Our target today is a DUF6129 domain-containing protein from Gammaproteobacteria, and the sequence shown may be one domain of it.

Target sequence: MIAQEELEQVASHVTTHGLSEQVITELKSKFPGKHFTWCMEDDIHTGKPVYQAEAFSIYVVNSKEHCSVLTNDLDSASGYVLAETVVD

The binder is a nanobody of 126 residues, and we change it step by step, always working from the best design so far.

Starting design: QVQLQESGGGLVQAGGSLRLSCAASERLDDDWYVGWFRQGPGKEREFAAAIRWIPDRTYYADSVKGRFTISRDNDKNTVYLQMNSLKPDDTAVYYCAAFESSDPSKGQDLRNYDYWGQGTQVTVSS

Predicted structure:
Amino acid sequence: MIAQEELEQVASHVTTHGLSEQVITELKSKFPGKHFTWCMEDDIHTGKPVYQAEAFSIYVVNSKEHCSVLTNDLDSASGYVLAETVVD
Amino acid sequence: QVQLQESGGGLVQAGGSLRLSCAASERLDDDWYVGWFRQGPGKEREFAAAIRWIPDRTYYADSVKGRFTISRDNDKNTVYLQMNSLKPDDTAVYYCAAFESSDPSKGQDLRNYDYWGQGTQVTVSS
């Protein structure tokens, strides 16, 4: 389960600091019950973001079984996918 | 300490298929890459394919795109490389390798990989 306030805190942190291994480590430390994955936007083949900014988008996943599946349902979500936008 | 064991190599005629397996000694979750590298006769070891555990993202060298498919079975901690339309140039020792990184740009460089299998020989006859 991801609260809307938590999603907003994650989005604000990435907006302020960008995406890097350090930022991923910081987010994992701040929200220890959640998974965080950093990828490129063209790595995402299905699903829609729950948050979209110019430099990145946020997707959420449900990892209840052996698979992580993109969802739009924050109540069932257990992790974040932070997709970096390619500007070319 | 992650241990990797390859299997499935062998001799096959050009145009044939093989499936390689890489069994990991423990579950590789989240930011793990598992990749396949190969070393042909007289050549340096080169990238062939890689997969990230979450999301399920795959990467391929240009020379194998459309012919090779990497996949995984989370229940068995196993990664597969399905090799179709094999050519004599695909003859090599194929190595499974793994490392952990949250950076999506790291999977194609063999220097980032910390754990290596012993390799399995694939020979494609003309």
């Amino acid at each position: 389960m991801i609260a809307q306030e938590e999603l907003e805190q994650v989005a604000s942190h990435v907006t302020t600091h960008g995406l890097s291994e350090q930022v991923i480590t910081e987010l994992k430390s701040k929200f220890p019950g959640k998974h965080f994955t950093w990828c490129m936007e063209d790595d995402i083949h299905t699903g829609k973001p729950v948050y979209q900014a110019e430099a990145f988008s946020i997707y959420v996943v449900n990892s209840k079984e052996h698979c992580s599946v993109l969802t739009n349902d924050l109540d069932s979500a257990s992790g974040y996918v932070l997709a970096e936008t390619v500007v070319d | 300490q992650v241990q990797l064991q390859e299997s499935g190599g062998g001799l096959v005629q050009a145009g044939g298929s093989l499936r390689l397996s890489c069994a990991a000694s423990e579950r590789l979750d989240d930011d793990w890459y598992v990749g396949w590298f190969r070393q042909g006769p007289g050549k340096e070891r080169e990238f062939a394919a890689a997969i990230r555990w979450i999301p399920d993202r795959t990467y391929y060298a240009d020379s194998v795109k459309g012919r090779f498919t990497i996949s995984r079975d989370n229940d068995k901690n196993t990664v597969y490389l399905q090799m179709n339309s094999l050519k004599p140039d695909d003859t090599a020792v194929y190595y499974c390798a793994a490392f952990e990184s949250s950076d999506p740009s790291k999977g194609q460089d063999l220097r980032n990989y910390d754990y290596w299998g012993q390799g399995t020989q694939v020979t494609v006859s003309s």

Residues are numbered straight along each chain, not by an antibody scheme. Nothing here comes from the bench: the structures are computed, and each effect is called from how a structure prediction model scores the interface.

How does the starting design sit in its modelled pose? All three binding loops take part. In CDR1, the binder's R27 hydrogen-bonds to the target's H66, D30 bonds to and rests against H35, and D31 forms a salt bridge with K28. In CDR2, R52 bonds to the backbone of W38, I54 lies against S68, and R57 pairs its charge with D43. In CDR3, S101 bonds to E21, S102 touches I24, D103 sits near E21 and W38, and P104 covers part of the strand W38, C39 and M40. From the framework, N74 bonds to the backbone of H66.

Good or bad for binding: S101M?

Prediction: Bad. The variant is predicted worse, so the starting design remains the best so far. S101, in CDR3, hydrogen-bonds to the target's E21. The model settles on no pose it trusts for M101, so the new contacts are unknown. A likely reason is that methionine's side chain is nonpolar and cannot replace that bond to an acid.

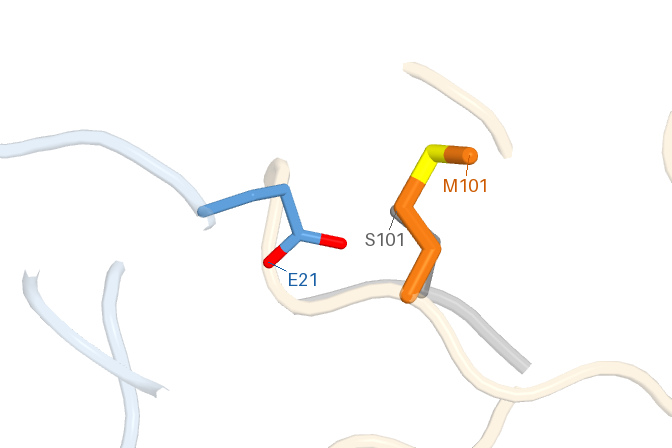
Close-up of S101M near the target's E21, with the old side chain in gray, the new one in orange and the target residue in blue. In every panel, a dashed line is a polar contact in that particular model; the text follows the consensus of the predictions, so the two can differ.

Explain what R52L/S102E does to the binding of the binder.

Prediction: It impairs binding, and by a large margin; neither change is kept. R52, in CDR2, bonds to the backbone of the target's W38, while S102, in CDR3, touches I24. The variant's pose is too uncertain to read. Leucine has no polar group with which to remake the bond to W38, which may be part of the trouble. The two changes came together, so we cannot divide the blame.

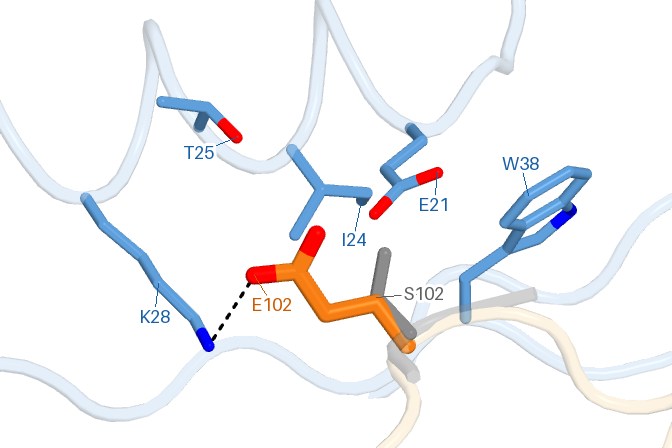
Close-up of S102E, with the target's E21, I24, T25, K28 and W38.

Is the D31Q/R52F/I54L variant predicted to be the better binder here?

Prediction: No, predicted worse. The best design so far stands. It has D31 in a salt bridge with the target's K28, R52 bonded to the backbone of W38, and I54 against S68. What replaces those contacts is unclear, because the model is unsure of the pose. Glutamine is neutral and cannot keep the salt bridge, a plausible cost, but three changes at once leave each one's share unknown.

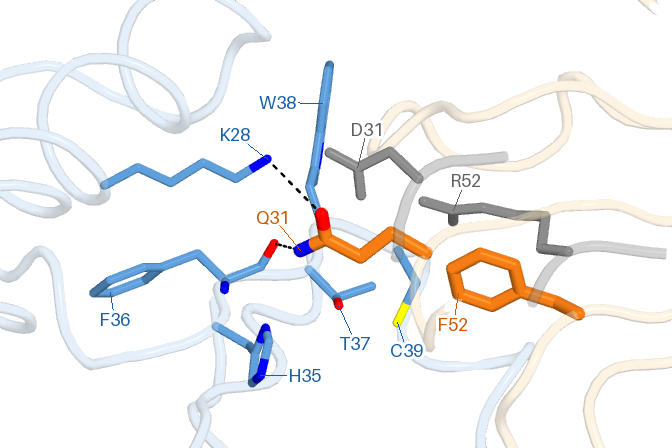
Close-up of D31Q and R52F, with the target's K28, H35, F36, T37, W38 and C39.

What does P104M do to the binder's affinity for the target?

Prediction: Lowers it. The change is dropped. P104, in CDR3, lies over the target's W38, C39 and M40, and no dependable pose shows where M104 goes. Methionine is nonpolar too, so lost greasiness is a poor explanation. Perhaps the compact proline simply suits the spot better than a longer side chain.

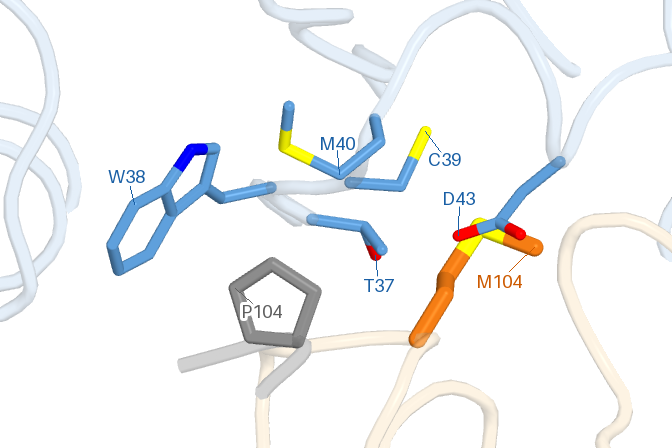
Close-up of P104M, with the target's T37, W38, C39, M40 and D43.

Rate P104F as positive, negative, or null for affinity.

Prediction: Negative, most likely. The variant is predicted worse, and P104 stays. An aromatic ring beside the target's W38 and M40 sounds attractive on paper, but the model offers no reliable pose to show whether F104 uses them. Phenylalanine is much bulkier than proline, and that size may be the difficulty.

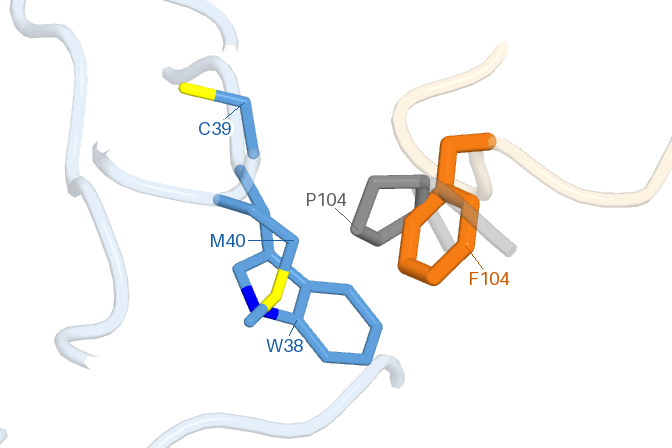
Close-up of P104F, with the target's W38, C39 and M40.

Can I order S101R/P104K without worrying about losing binding?

Prediction: No, binding likely drops, and far. Neither change is carried forward. S101 gives up its bond to the target's E21, and P104 its cover over W38, C39 and M40. Arginine could in principle pair with E21, but the pose is too doubtful to say whether it does. A charged lysine beside largely nonpolar side chains is a likely handicap, though the pair does not show which change matters more.

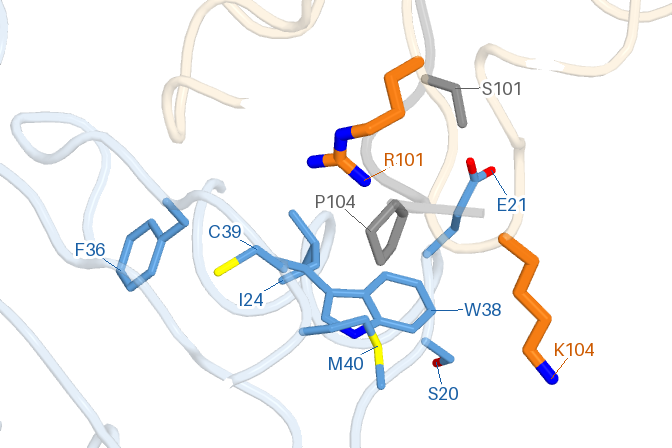
Close-up of P104K and S101R, the variant laid onto the earlier design's pose, with the target's S20, E21, I24, F36, W38, C39 and M40.

Good or bad for binding: P104Q?

Prediction: Bad. The variant is predicted worse, and the best design so far is still the starting one. Glutamine is uncharged but polar, and longer than proline. It replaces a residue that lies against the target's W38, C39 and M40, and its own contacts cannot be read with any confidence. Its size and polarity probably suit that surface less well.

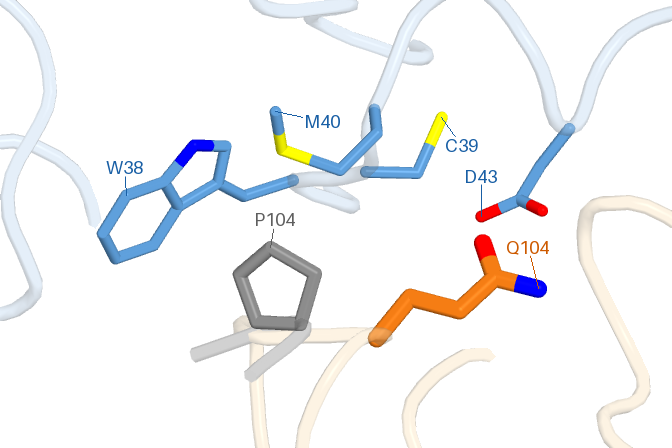
Close-up of P104Q, with the target's W38, C39, M40 and D43.

Explain what I54Y does to the binding of the binder.

Prediction: It enhances binding, by a large margin. This variant becomes the best design so far. In CDR2, I54 touches only the target's S68; Y54 reaches both S68 and T37. Nearby, the binder's R57 also gains a salt bridge with D42. Tyrosine's larger aromatic side chain can cover more of the target, which probably helps. Since this is a single change, the predicted gain belongs to it.

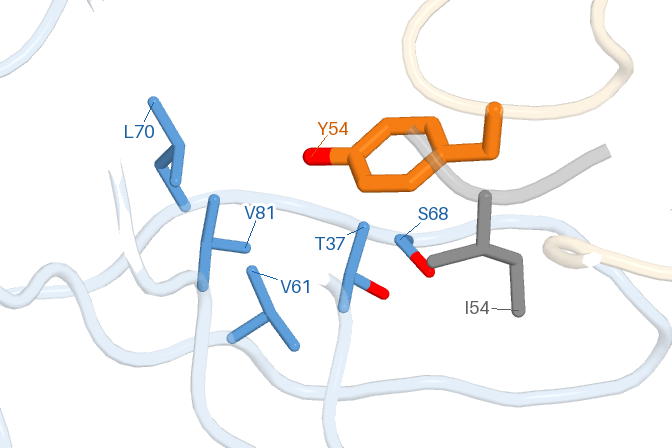
Close-up of I54Y, with the target's T37, V61, S68, L70 and V81.

Is the P55F/D103S variant predicted to be the better binder here?

Prediction: Yes, predicted better. It becomes the new best design so far. In CDR2, P55 touches the target's C39 and D43, and F55 adds T37 and V81. In CDR3, D103 lies against E21 and W38, while S103 keeps only W38. CDR1 rearranges: R27 loses its bond to H66, D30 its bond to H35, and D31 trades its salt bridge with K28 for bonds to H35 and T37. Y54 gains a bond to the backbone of S68. Removing a negative charge from beside E21 may help, but so may the new ring, and nothing here separates them.

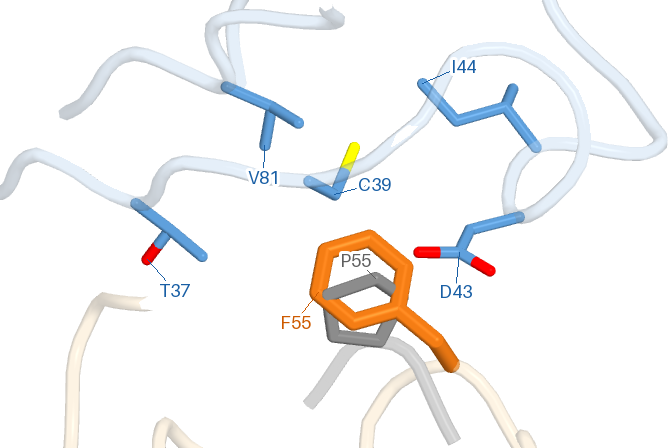
Close-up of P55F, with the target's T37, C39, D43, I44 and V81.

What does W53G/R57I/Q108R do to the binder's affinity for the target?

Prediction: Raises it. All three changes are carried forward. W53, in CDR2, has no steady contact with the target, and G53 only grazes T37. R57 gives up its salt bridges with D42 and D43 and its bond to D42's backbone; I57 lies against C39 and D43 instead. Residue 108, in CDR3, makes no steady contact before or after. The whole pose shifts: D30 bonds to H35 again, D31 recovers its salt bridge with K28 but loses its bonds to H35 and T37, and Y54 gains contact with H35 but loses its bond to S68's backbone. With gains and losses on both sides, the contacts do not clearly explain the result, and no single change can claim it.

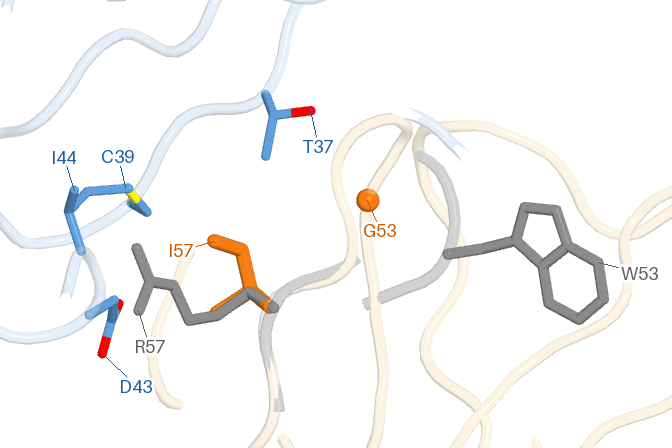
Close-up of R57I and W53G, the old binder laid onto the new pose, with the target's T37, C39, D43 and I44.

Rate S101M, now made in this improved design, as positive, negative, or null for affinity.

Prediction: Negative, most likely. The variant is predicted worse, and S101 stays. This time the pose can be read: the serine's hydrogen bond to the target's E21 disappears, and M101 makes only slight contact with that residue. Y54 gains contact with G79, while F55 loses a backbone bond to T37. The nonpolar methionine offers E21 no hydrogen bond, which probably accounts for some of the loss.

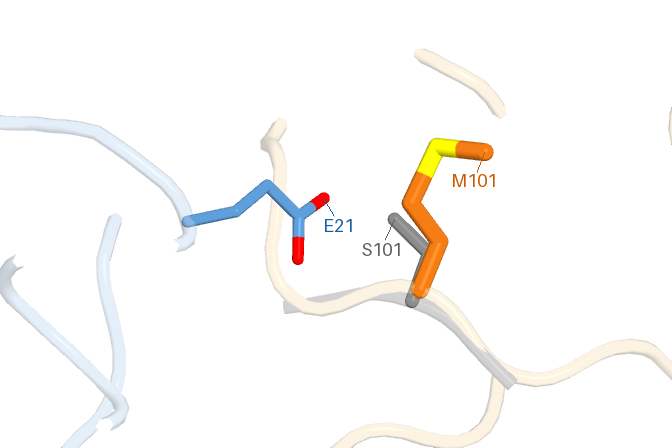
Close-up of S101M in the improved design, with the target's E21.

Can I order D30G/D31L/Y54V without worrying about losing binding?

Prediction: No, binding likely drops, and far. The best design so far is unchanged. D30 loses its bond to and contact with the target's H35, and G30 puts nothing steady in their place. D31 loses its salt bridge with K28, though L31 still rests against that residue. V54 keeps contact with H35 and V61 and its backbone bonds to T37 and S68, but the tyrosine's bond to S78 is gone. F55 also loses its backbone bond to T37. The likely cost is in polar and charged partners, shared among three changes in unknown proportions.

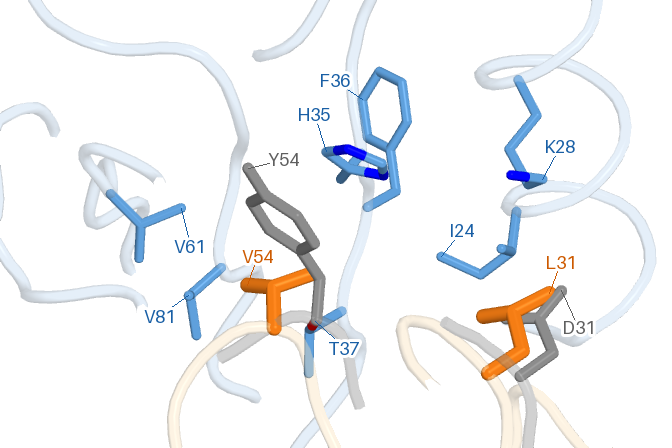
Close-up of Y54V and D31L, with the target's I24, K28, H35, F36, T37, V61 and V81.

Good or bad for binding: I57P/S102Y?

Prediction: Bad, by a large margin. Neither change is kept. P57 holds on to the target's D43 but loses C39. Y102 touches E21, I24, T25 and K28, where S102 reaches only I24, and the binder's Y59 gains a bond to and contact with D43. Against that, Y54 and F55 lose their backbone bonds to T37, and S101 loses its bond to E21. The bulky tyrosine may disturb its neighbors, but the pair cannot tell us. Do notice that new contacts do not guarantee a better prediction.

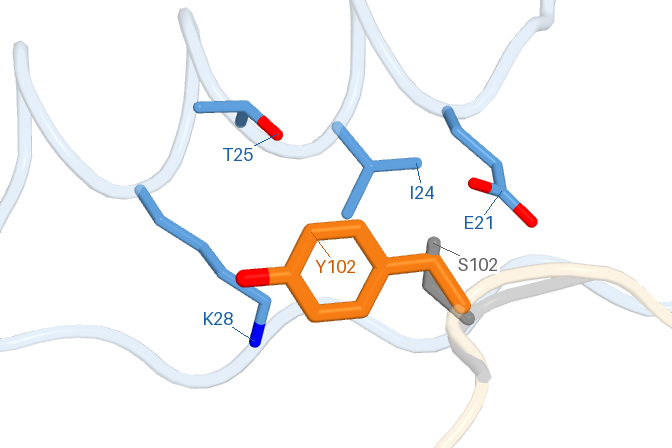
Close-up of S102Y, with the target's E21, I24, T25 and K28.

Explain what F55L does to the binding of the binder.

Prediction: It impairs binding, and by a large margin. F55 is retained. It lies against the target's I44, V61, L70 and V81, and its backbone bonds to T37. L55 keeps V61, L70 and V81 and adds S68, but loses I44 and the backbone bond; Y54 loses its own backbone bond to T37 as well. Both side chains are nonpolar, so the smaller size and missing aromatic ring are the likelier reasons. This change was made alone, so the predicted loss is its own.

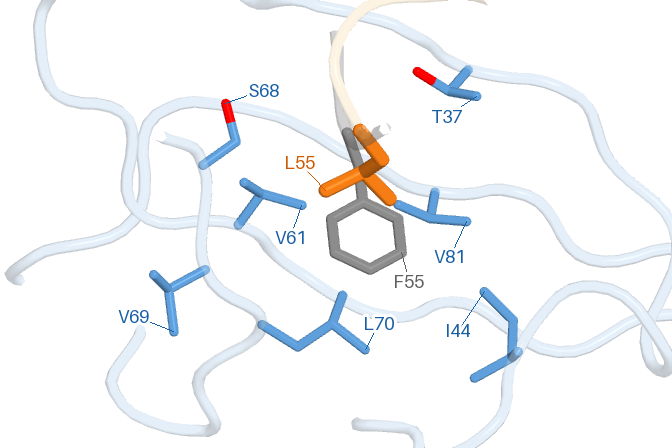
Close-up of F55L, with the target's T37, I44, V61, S68, V69, L70 and V81.

Is the S101G/S103P variant predicted to be the better binder here?

Prediction: No, predicted worse. Both serines stay. S101 and S103 each hydrogen-bond to the target's E21, and both bonds vanish. G101 has no steady contact, while P103 still rests against E21 and W38. Elsewhere, F55 loses its backbone bond to T37. Neither new side chain has a hydroxyl to offer the acid, a likely part of the loss, though the two changes are not separated.

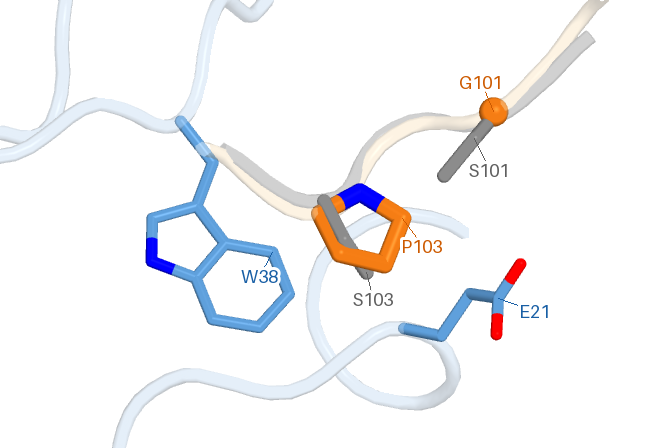
Close-up of S103P and S101G, with the target's E21 and W38.

What does G53L do to the binder's affinity for the target?

Prediction: Lowers it. The glycine stays. G53 only grazes the target's T37, and L53 finds no steady contact at all. Around it, Y54 loses its backbone bond to T37 and its bond to S78, and F55 loses its backbone bond to T37, while N74 gains contact with H66. A bulkier side chain with no partner of its own may be disturbing its neighbors.

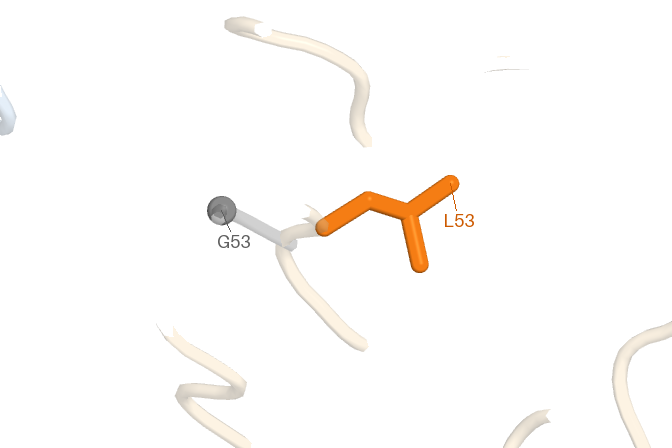
Close-up of G53L, the old binder laid onto the new pose, with no target residue close enough to be drawn.

So the best design overall is the one carrying I54Y, P55F, D103S, W53G, R57I and Q108R, and it is predicted to be far better than the start.

Final design: QVQLQESGGGLVQAGGSLRLSCAASERLDDDWYVGWFRQGPGKEREFAAAIRGYFDITYYADSVKGRFTISRDNDKNTVYLQMNSLKPDDTAVYYCAAFESSSPSKGRDLRNYDYWGQGTQVTVSS

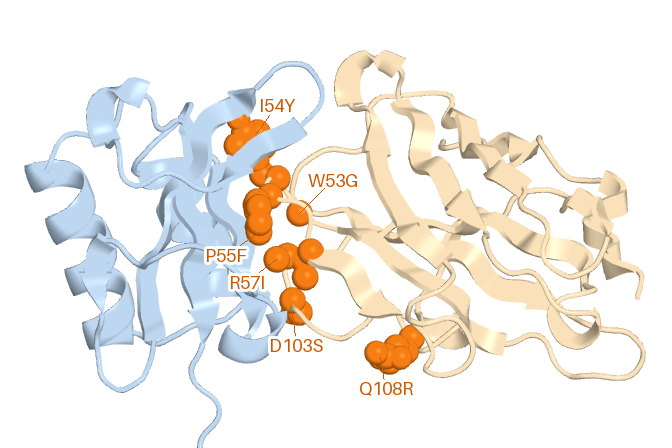
The whole final complex, with the target in pale blue, the binder in pale orange, and the side chains that differ from the start shown as orange spheres.

What, then, does this target want from a binder? The predictions favor a CDR2 with aromatic side chains at its center. Tyrosine at 54 reaches the target's H35, V61 and S78, and its arrival alone brings a large predicted gain. Phenylalanine at 55 fills a nonpolar patch of I44, V61, L70 and V81, and trimming it to leucine is costly. Next door, 53 is best left as glycine rather than leucine. Isoleucine at 57, against C39 and D43, arrived in a favorable group, so its own share is unproven.

In CDR3, the predictions favor a small hydroxyl side chain at 101, facing E21, and a compact proline at 104, over W38, C39 and M40; every replacement tried at either position is predicted worse, alone or in company. Serine at 103 also bonds to E21 and avoids placing a negative charge beside it, though it was never tested alone. Serine at 102 touches I24, and both larger replacements sit in much poorer variants, again with partners.

D30, D31 and R52 supply polar or charged contacts to H35, K28 and the backbone of W38. Keeping them looks prudent, but they were changed only in groups. Avoid, above all, shrinking the ring at 55, enlarging 104, or giving up the hydroxyl at 101, and do not count contacts alone as progress.